Student: The target is GrlR, a T3SS negative regulator from Halomonas: MDNGLYAVHFRAAGDEGTGVVAISDGSVNGGDRSHYYQGKLEQNGQETRATLAVSQYNPAYDSIFGSAGNFEVEVSGPSSEKGFELTGSIKGNPSQKVNISGHYLKPLV

The starting antibody Fv, numbered sequentially along each chain, is: VH: QVQLVQSGGEVKKPGASVKVSCKASGYTSDYSITSWVRQAPGQGLEWMGWIFGAYGLTKYAQKVQGRVSMTIDTHTSTANMELRSLRSDDTAVYYCAKYIQSPSNPLLGFVVAVWGQGTTVTVSS VL: DVVMTQSPLSLPVTLGQPASISCRSSQSLSSRRSLRRFSWFQQRPGQSPRRLIYKVSNRDSGVPDRFSGSGSGTDFTLKISRVEAEDVGVYYCMQDKEGVQTFGGGTKVEIK

Predicted structure:
């Protein structure tokens, strides 16, 4: 997976959102209008595993999980140099499923 | 349990400023929202604004924008609301309300709500 | 700002009978996220307000099950299935779409 800026699209329980992340050497940092995300990627061939901490910085807007505040997601799935399609759940709440897709935008400066 | 205790009532002249404090005790995480709501005599509730303690992010009602400042002292767990350039129609009971995440289920968001006892501010010439 | 209009302004009720309070918003609250931003409050005589219902239909802790909320779009309703003496007070709807909170004008519930 190339280092760069990525657009991300996340979906859960009939709701969806978008954000932007910077990926650099397995580190993920990004956000949207109300939440920021920090985490790590681990790649094993064409398979990627990620753990993301999600924090609400603006309470004016909810997450796709409702008014969840702070939480972690654990996701895995196929990836390429320019994109990924990951599935998983909120850590500790396996019934709260999430899909995260991403596509490459630009190199980091 | 969380409790909110507000400062005592005040009498002010038009053009002055007032500062109302709201001290939290019990569970006092700065990852919480403190909202300020006022109620003029015989009237309904009017929102003034909120502050998100963890990041100091504020939002103010348009009617009081430019005249109000909201702060939190996280060391003392005390929220403050200052209203400047007071007018007679600022006469009201001023309430603070604190919204916190449920300790048992943070995924519910800010669903635990606690209100202070209110502070009477009287503006008269 | 979203204007919230309550009706009736005054609601005399007989003990043990149902009560219904309406609230209308000047803007639609039809998205799943904006519906999560609608609440009902109660203010008993001489007391601070307390929240009864959040996210349209969820009762706060300690709120009796005789209180229920419903609605979508521009129309919302608070129902009390059997009014008790402790239910006397003023009831307010509130929305906080995009973090801007606005209250309805209130409905005074009285025992007749």
């Amino acid at each position: 997976m190339d280092n760069g800026l990525y657009a991300v699209h996340f979906r859960a329980a009939g709701d969806e959102g978008t954000g932007v992340v910077a990926i650099s050497d397995g580190s993920v940092n990004g956000g949207d209008r109300s939440h920021y995300y920090q985490g790590k990627l681990e790649q094993n061939g064409q398979e990627t595993r990620a753990t993301l901490a999600v924090s609400q910085y603006n309470p004016a807007y909810d997450s796709i999980f409702g008014s969840a505040g702070n939480f972690e997601v654990e996701v895995s799935g196929p990836s390429s140099e320019k994109g990924f399609e990951l599935t998983g759940s909120i850590k500790g709440n396996p019934s709260q499923k999430v899909n995260i897709s991403g596509h490459y935008l630009k190199p980091l400066v | 349990q969380v409790q909110l205790v507000q400062s005592g009532g005040e009498v002010k002249k038009p053009g002055a400023s007032v500062k109302v404090s709201c001290k939290a005790s019990g569970y006092t995480s700065d990852y919480s929202i403190t909202s300020w709501v006022r109620q003029a005599p015989g009237q309904g509730l009017e929102w003034m604004g909120w502050i998100f303690g963890a990041y100091g992010l504020t939002k103010y009602a348009q009617k009081v924008q430019g005249r109000v400042s909201m702060t939190i002292d996280t060391h003392t767990s005390t929220a403050n609301m200052e209203l400047r350039s007071l007018r007679s129609d600022d006469t009201a009971v001023y309430y603070c309300a604190k919204y916190i995440q449920s300790p048992s289920n943070p995924l519910l968001g800010f669903v635990v709500a606690v209100w202070g006892q209110g502070t009477t501010v009287t503006v008269s010439s | 700002d979203v204007v919230m209009t309550q009706s009736p302004l005054s609601l005399p009720v007989t003990l043990g009978q149902p009560a219904s309070i309406s609230c209308r918003s000047s803007q639609s609250l039809s998205s799943r996220r904006s519906l999560r931003r609608f609440s009902w409050f109660q203010q008993r005589p001489g007391q601070s307000p307390r929240r009864l219902i959040y996210k349209v239909s969820n009762r706060d802790s300690g709120v009796p099950d005789r209180f229920s909320g419903s609605g979508s779009g521009t129309d919302f309703t608070l129902k009390i299935s059997r009014v008790e003496a402790e239910d006397v007070g003023v009831y307010y709807c509130m929305q906080d779409k995009e973090g801007v909170q606005t209250f309805g004008g209130g409905t005074k519930v009285e025992i007749k």

Tutor: All structures and binding changes here are computed, not measured.

Student: What does heavy-chain Y31A + L107I + light-chain G99E do?

Tutor: Y31 hydrogen-bonds to target Q56 and N70, L107 rests against target F71, I90 and N93, and G99 grazes target A60. The candidate is predicted to impair binding, so the start remains our reference. No reliable pose emerges to explain why.

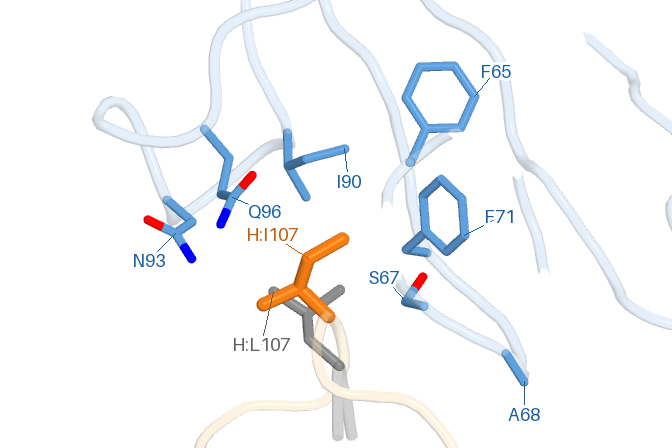
Heavy-chain L107I near target F71, I90 and N93, with the old side chain gray, the new orange and the target blue. These views use one predicted model apiece and draw its polar contacts as dashes; the text counts only contacts that most of the models share.

Student: And heavy-chain Y31N + light-chain R36A?

Tutor: Y31 makes those bonds and covers target G69; R36 lies against target G66. This pair is predicted to improve binding and becomes the reference. N31 only brushes target Q56 and N70, A36 has no lasting contact, and heavy-chain P106 gains packing on target N70. With several hydrogen bonds lost, the contacts don't explain the gain.

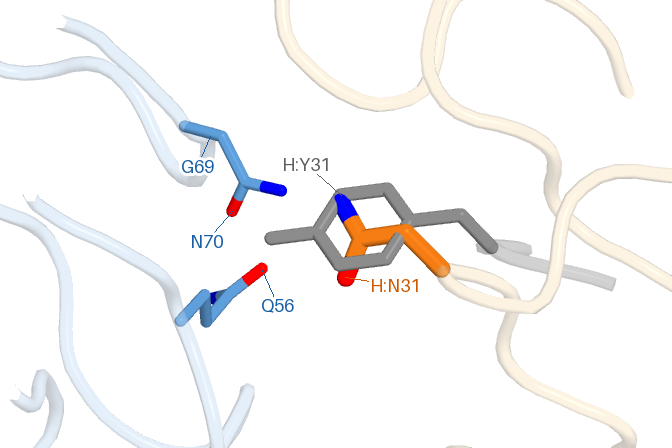
Heavy-chain Y31N beside target Q56, G69 and N70.

Student: What about heavy-chain Y55L + L57S + light-chain E98D?

Tutor: Y55 hydrogen-bonds to target Y57's backbone, while L57 and E98 meet target N58 and Y61 respectively. These swaps are predicted to impair binding. D98 keeps its contact, but L55 lacks a hydroxyl for the bond and S57 leaves N58. Either loss could matter.

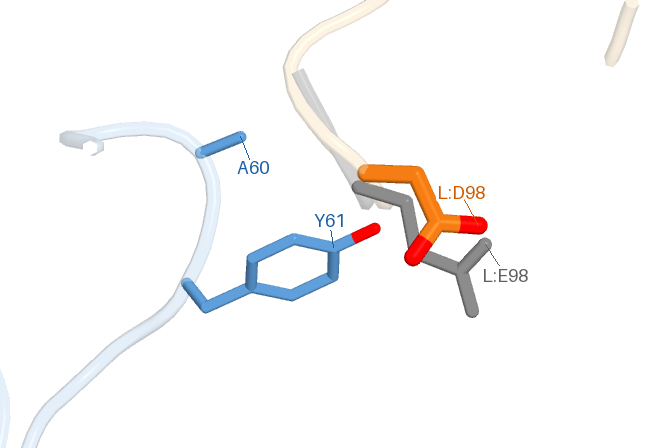
Light-chain E98D beside target A60 and Y61.

Student: How does heavy-chain G53R + L57I + light-chain A36R fare?

Tutor: Of these, only L57 has a steady partner, target N58. Predicted binding is about unchanged, and the reference stays. R53 finds no partner, I57 shifts to target Y57, and R36 forms a salt bridge with target D62. Packing lost elsewhere may offset that bridge.

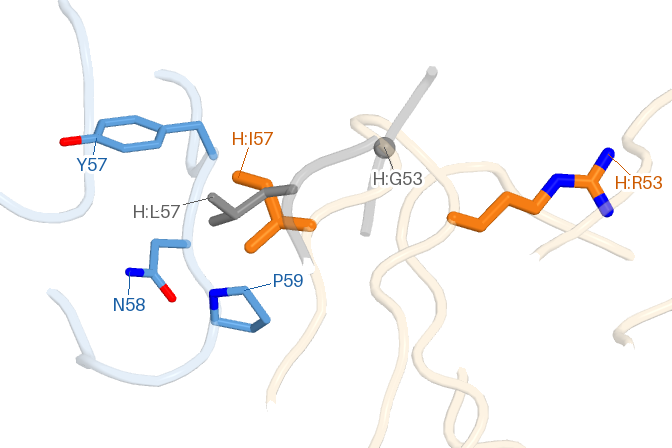
Heavy-chain G53R + L57I with target Y57, N58 and P59.

Student: And heavy-chain Q101L + L107Y?

Tutor: Q101 sits against target G69, and L107 against target F71 and I90. Modelled binding holds level, leaving the reference in place. L101 makes only glancing contact, while Y107 keeps both hydrophobic partners, suggesting a ring can stand in for leucine here.

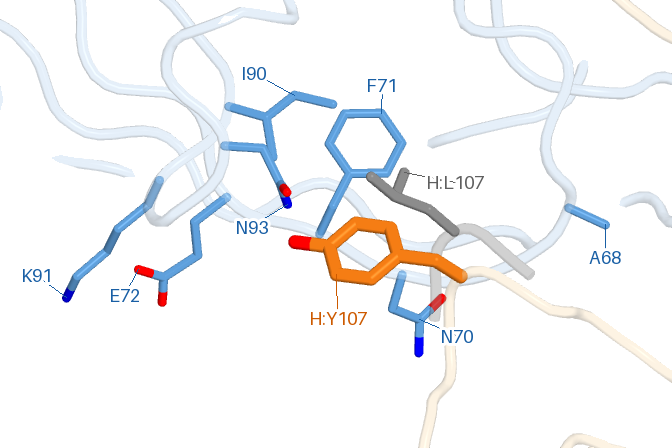
Heavy-chain L107Y near target F71 and I90.

Student: What comes of heavy-chain Y55S + V112I + light-chain A36R?

Tutor: Y55 touches target Y57 and bonds to its backbone; V112 and A36 lack steady contacts. The combination is predicted to improve binding greatly and becomes the reference. S55 keeps both interactions with a smaller side chain, I112 stays off the target, and R36 bridges to target D62 and touches G66. Heavy-chain Q101 gains a bond to target S67's backbone. A closer fit may help, but no single swap earns the credit: R36 also appeared in a neutral candidate.

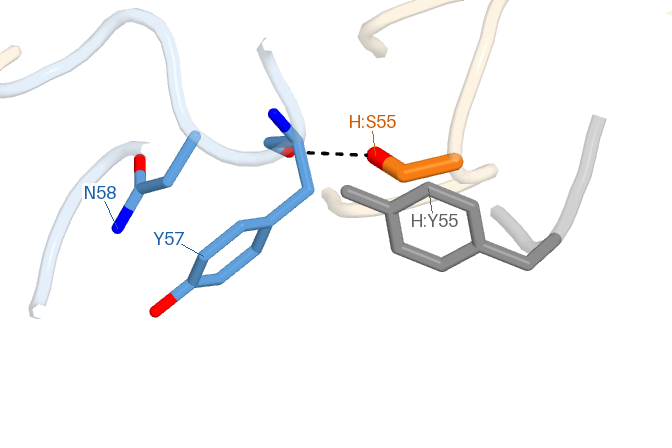
Heavy-chain Y55S beside target Y57 and N58.

Student: What about heavy-chain N31A + L107Y + light-chain R37H?

Tutor: N31 skims the target, and L107 now contacts target I90, N93 and Q96. R37 bonds to the backbone of target P59 and A60 and pairs with D62. This set is predicted to impair binding. A31 loses contact, Y107 still reaches I90, and H37 hydrogen-bonds to D62. Shorter and mostly neutral, histidine probably cannot replace arginine's network.

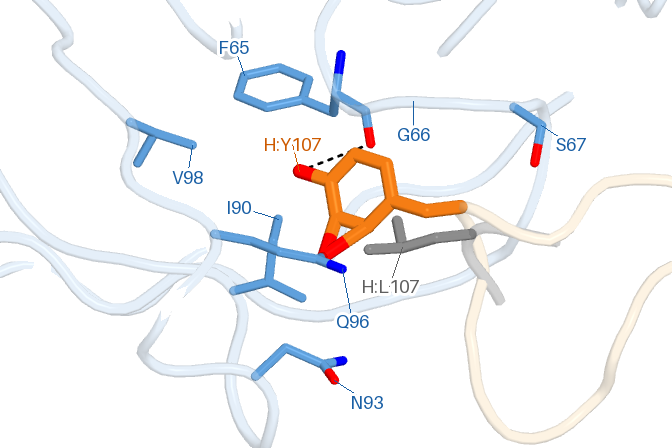
Heavy-chain L107Y among target F65, G66, I90 and Q96.

Student: And heavy-chain P106L + F110L?

Tutor: P106 shares a backbone hydrogen bond with target G69 and leans on F71; F110 meets target P59. Together the swaps are predicted to impair binding. L106 keeps the bond but loses F71, and L110 merely grazes P59, so looser packing is a plausible cause.

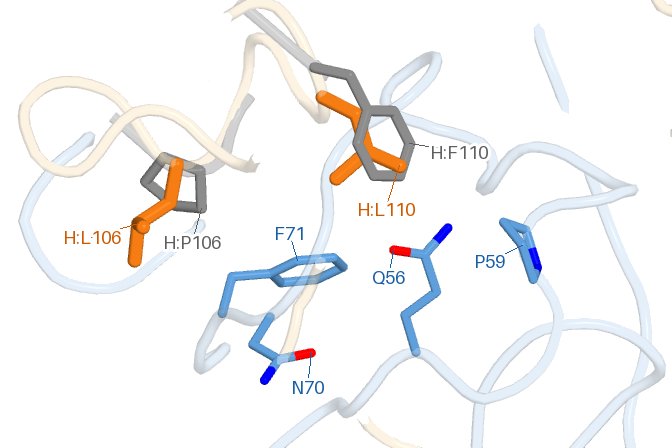
Heavy-chain P106L + F110L with target P59 and F71.

Student: How about heavy-chain S55V + N105S + L107N?

Tutor: S55 bonds to target Y57, N105 brushes target N93, and L107 covers target I90, N93 and Q96. This candidate is predicted to impair binding severely. V55 packs without the bond, S105 loses contact, and N107 leaves I90. Losing both a hydroxyl and a hydrophobic anchor may account for it.

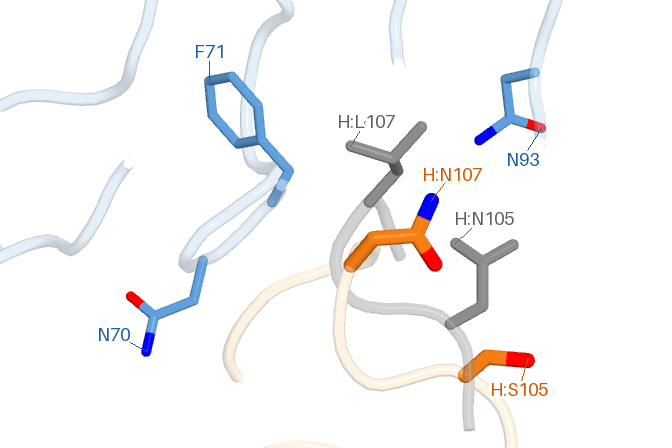
Heavy-chain N105S + L107N near target N70, F71 and N93, with the old binder overlaid on the new pose.

Student: What does heavy-chain P106T + L107Y + light-chain R33T do?

Tutor: P106 engages target G69 and F71, and L107 the patch around target I90. Light-chain R33 pairs with target D15, bonds to E16's backbone and touches D62 and I64, though it sits near the target's own R33. The swaps are predicted to impair binding. Y107 keeps I90 and bonds to target N93, but T106 hardly touches and T33 disengages. Those losses probably outweigh any relief of charge repulsion.

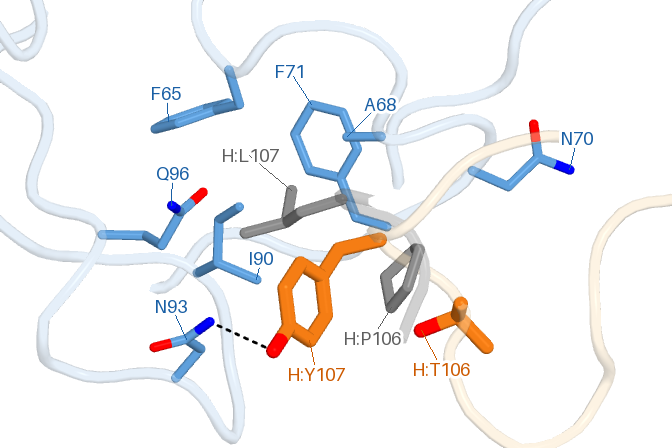
Heavy-chain P106T + L107Y near target F71, I90 and N93.

Student: And heavy-chain L57I + L107Q?

Tutor: L57 contacts target N58, and L107 target I90, N93 and Q96. The pair is predicted to impair binding sharply. I57 keeps N58 and adds target Y57, while Q107 retains only I90. As with asparagine, a polar amide at 107 is the likelier culprit, though it isn't isolated.

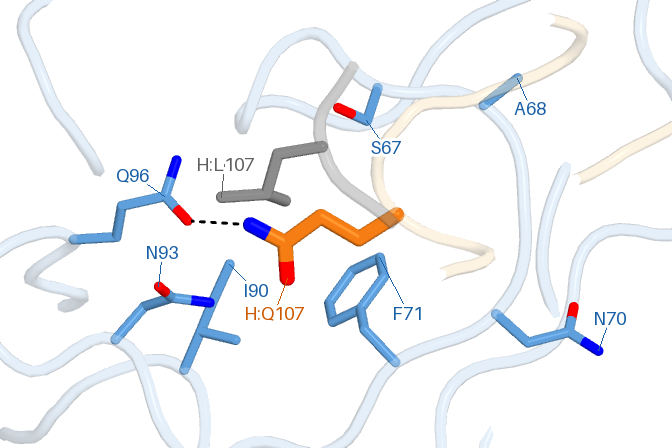
Heavy-chain L107Q beside target I90, N93 and Q96.

Student: What about heavy-chain L57P + light-chain R36Y?

Tutor: L57 meets target N58; R36 engages target D62 and G66. These changes are predicted to impair binding. P57 packs against target Y57 and N58, but heavy-chain S55 loses its hold on Y57, and light-chain Y36 finds no steady partner. New bonds elsewhere apparently fail to compensate.

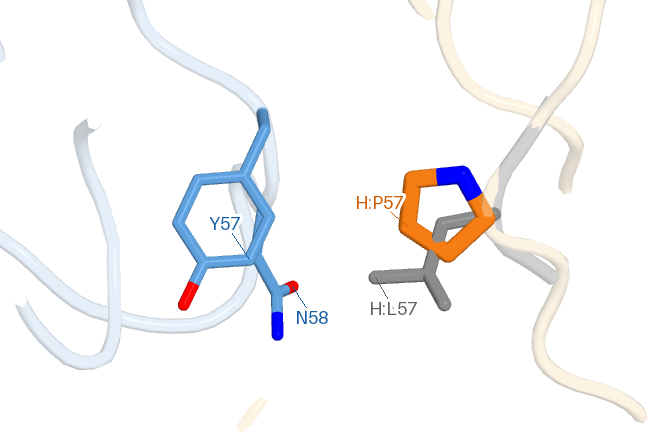
Heavy-chain L57P beside target Y57 and N58.

Student: How does heavy-chain I33L + F110I + light-chain R33P fare?

Tutor: I33 and F110 both touch target P59, and light-chain R33 holds target D15 and E16. The trio is predicted to impair binding. L33 keeps P59, I110 slips off it, and P33 loses contact. Both losses may contribute, even though light-chain R32 takes over the bridge to D15.

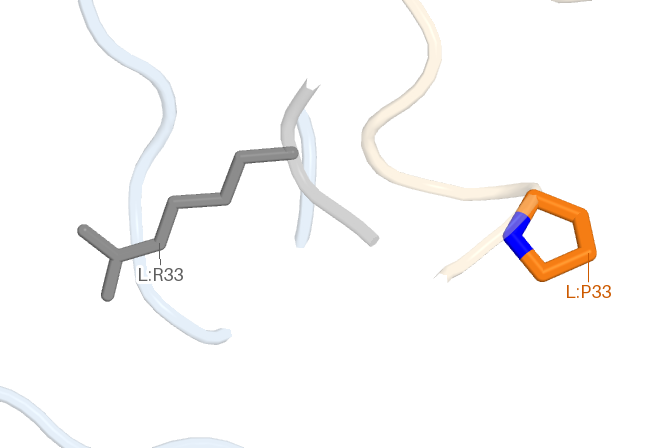
Light-chain R33P, with the old binder overlaid on the new pose and no target residue close enough to draw.

Student: And light-chain E98Y + G99W?

Tutor: E98 lies against target Y61, and G99 grazes target A60. This candidate is predicted to impair binding greatly. Y98 touches both, and W99 reaches target P59, but heavy-chain W50 loses A60 and heavy-chain Q101 loses target S67 and G69. The added bulk may shift the fit, although milder setbacks share those losses.

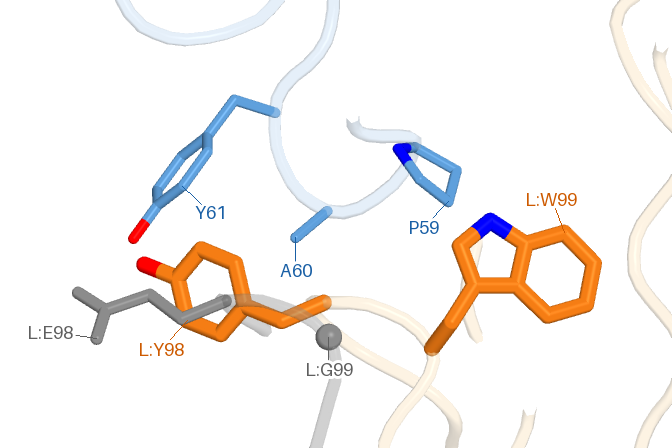
Light-chain E98Y + G99W with target P59, A60 and Y61.

Student: What about heavy-chain N105T + light-chain R37F?

Tutor: N105 brushes target N93; R37 grips target P59, A60 and D62. The swaps are predicted to impair binding. T105 has no steady contact and F37 only skims P59. The likely cost is arginine's charge and hydrogen bonds, which phenylalanine cannot supply.

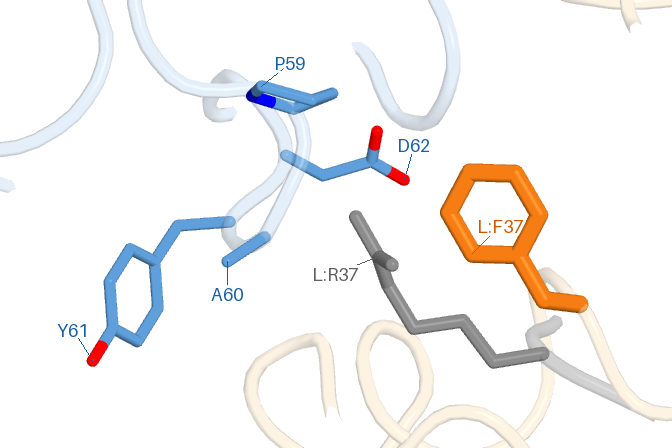
Light-chain R37F near target P59, A60 and D62.

Student: Which design comes out best?

Tutor: The one carrying heavy-chain Y31N + Y55S + V112I, with light-chain R36 restored. It is predicted to improve binding greatly over the start, with a confidently modelled interface: VH: QVQLVQSGGEVKKPGASVKVSCKASGYTSDNSITSWVRQAPGQGLEWMGWIFGASGLTKYAQKVQGRVSMTIDTHTSTANMELRSLRSDDTAVYYCAKYIQSPSNPLLGFVIAVWGQGTTVTVSS VL: DVVMTQSPLSLPVTLGQPASISCRSSQSLSSRRSLRRFSWFQQRPGQSPRRLIYKVSNRDSGVPDRFSGSGSGTDFTLKISRVEAEDVGVYYCMQDKEGVQTFGGGTKVEIK

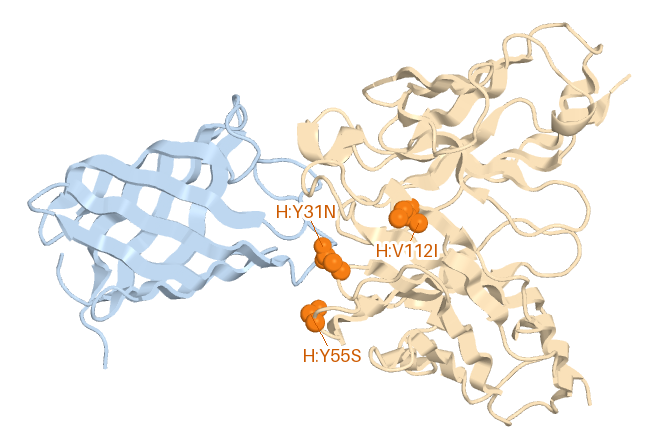
The whole final complex, target pale blue and binder pale orange, with side chains that differ from the start as orange spheres.

Student: So what does this target want?

Tutor: The predictions favor light-chain arginines facing its acidic residues: R33 at target D15, and R36 and R37 at target D62. They favor hydrophobic heavy-chain I33, W50, F52 and F110 around target P59, with heavy-chain P106 on target F71 and L107 on target I90. Heavy-chain S55, with its small hydroxyl side chain, and Q101, with its amide, bond to the target backbone at Y57 and S67.

Because the swaps come in groups, individual preferences remain inferences. Still, the predictions argue against replacing light-chain R33 or R37, dropping the hydroxyl at heavy-chain 55 or the ring at 110, and especially against amides at heavy-chain 107 or paired bulky aromatics at light-chain 98 and 99.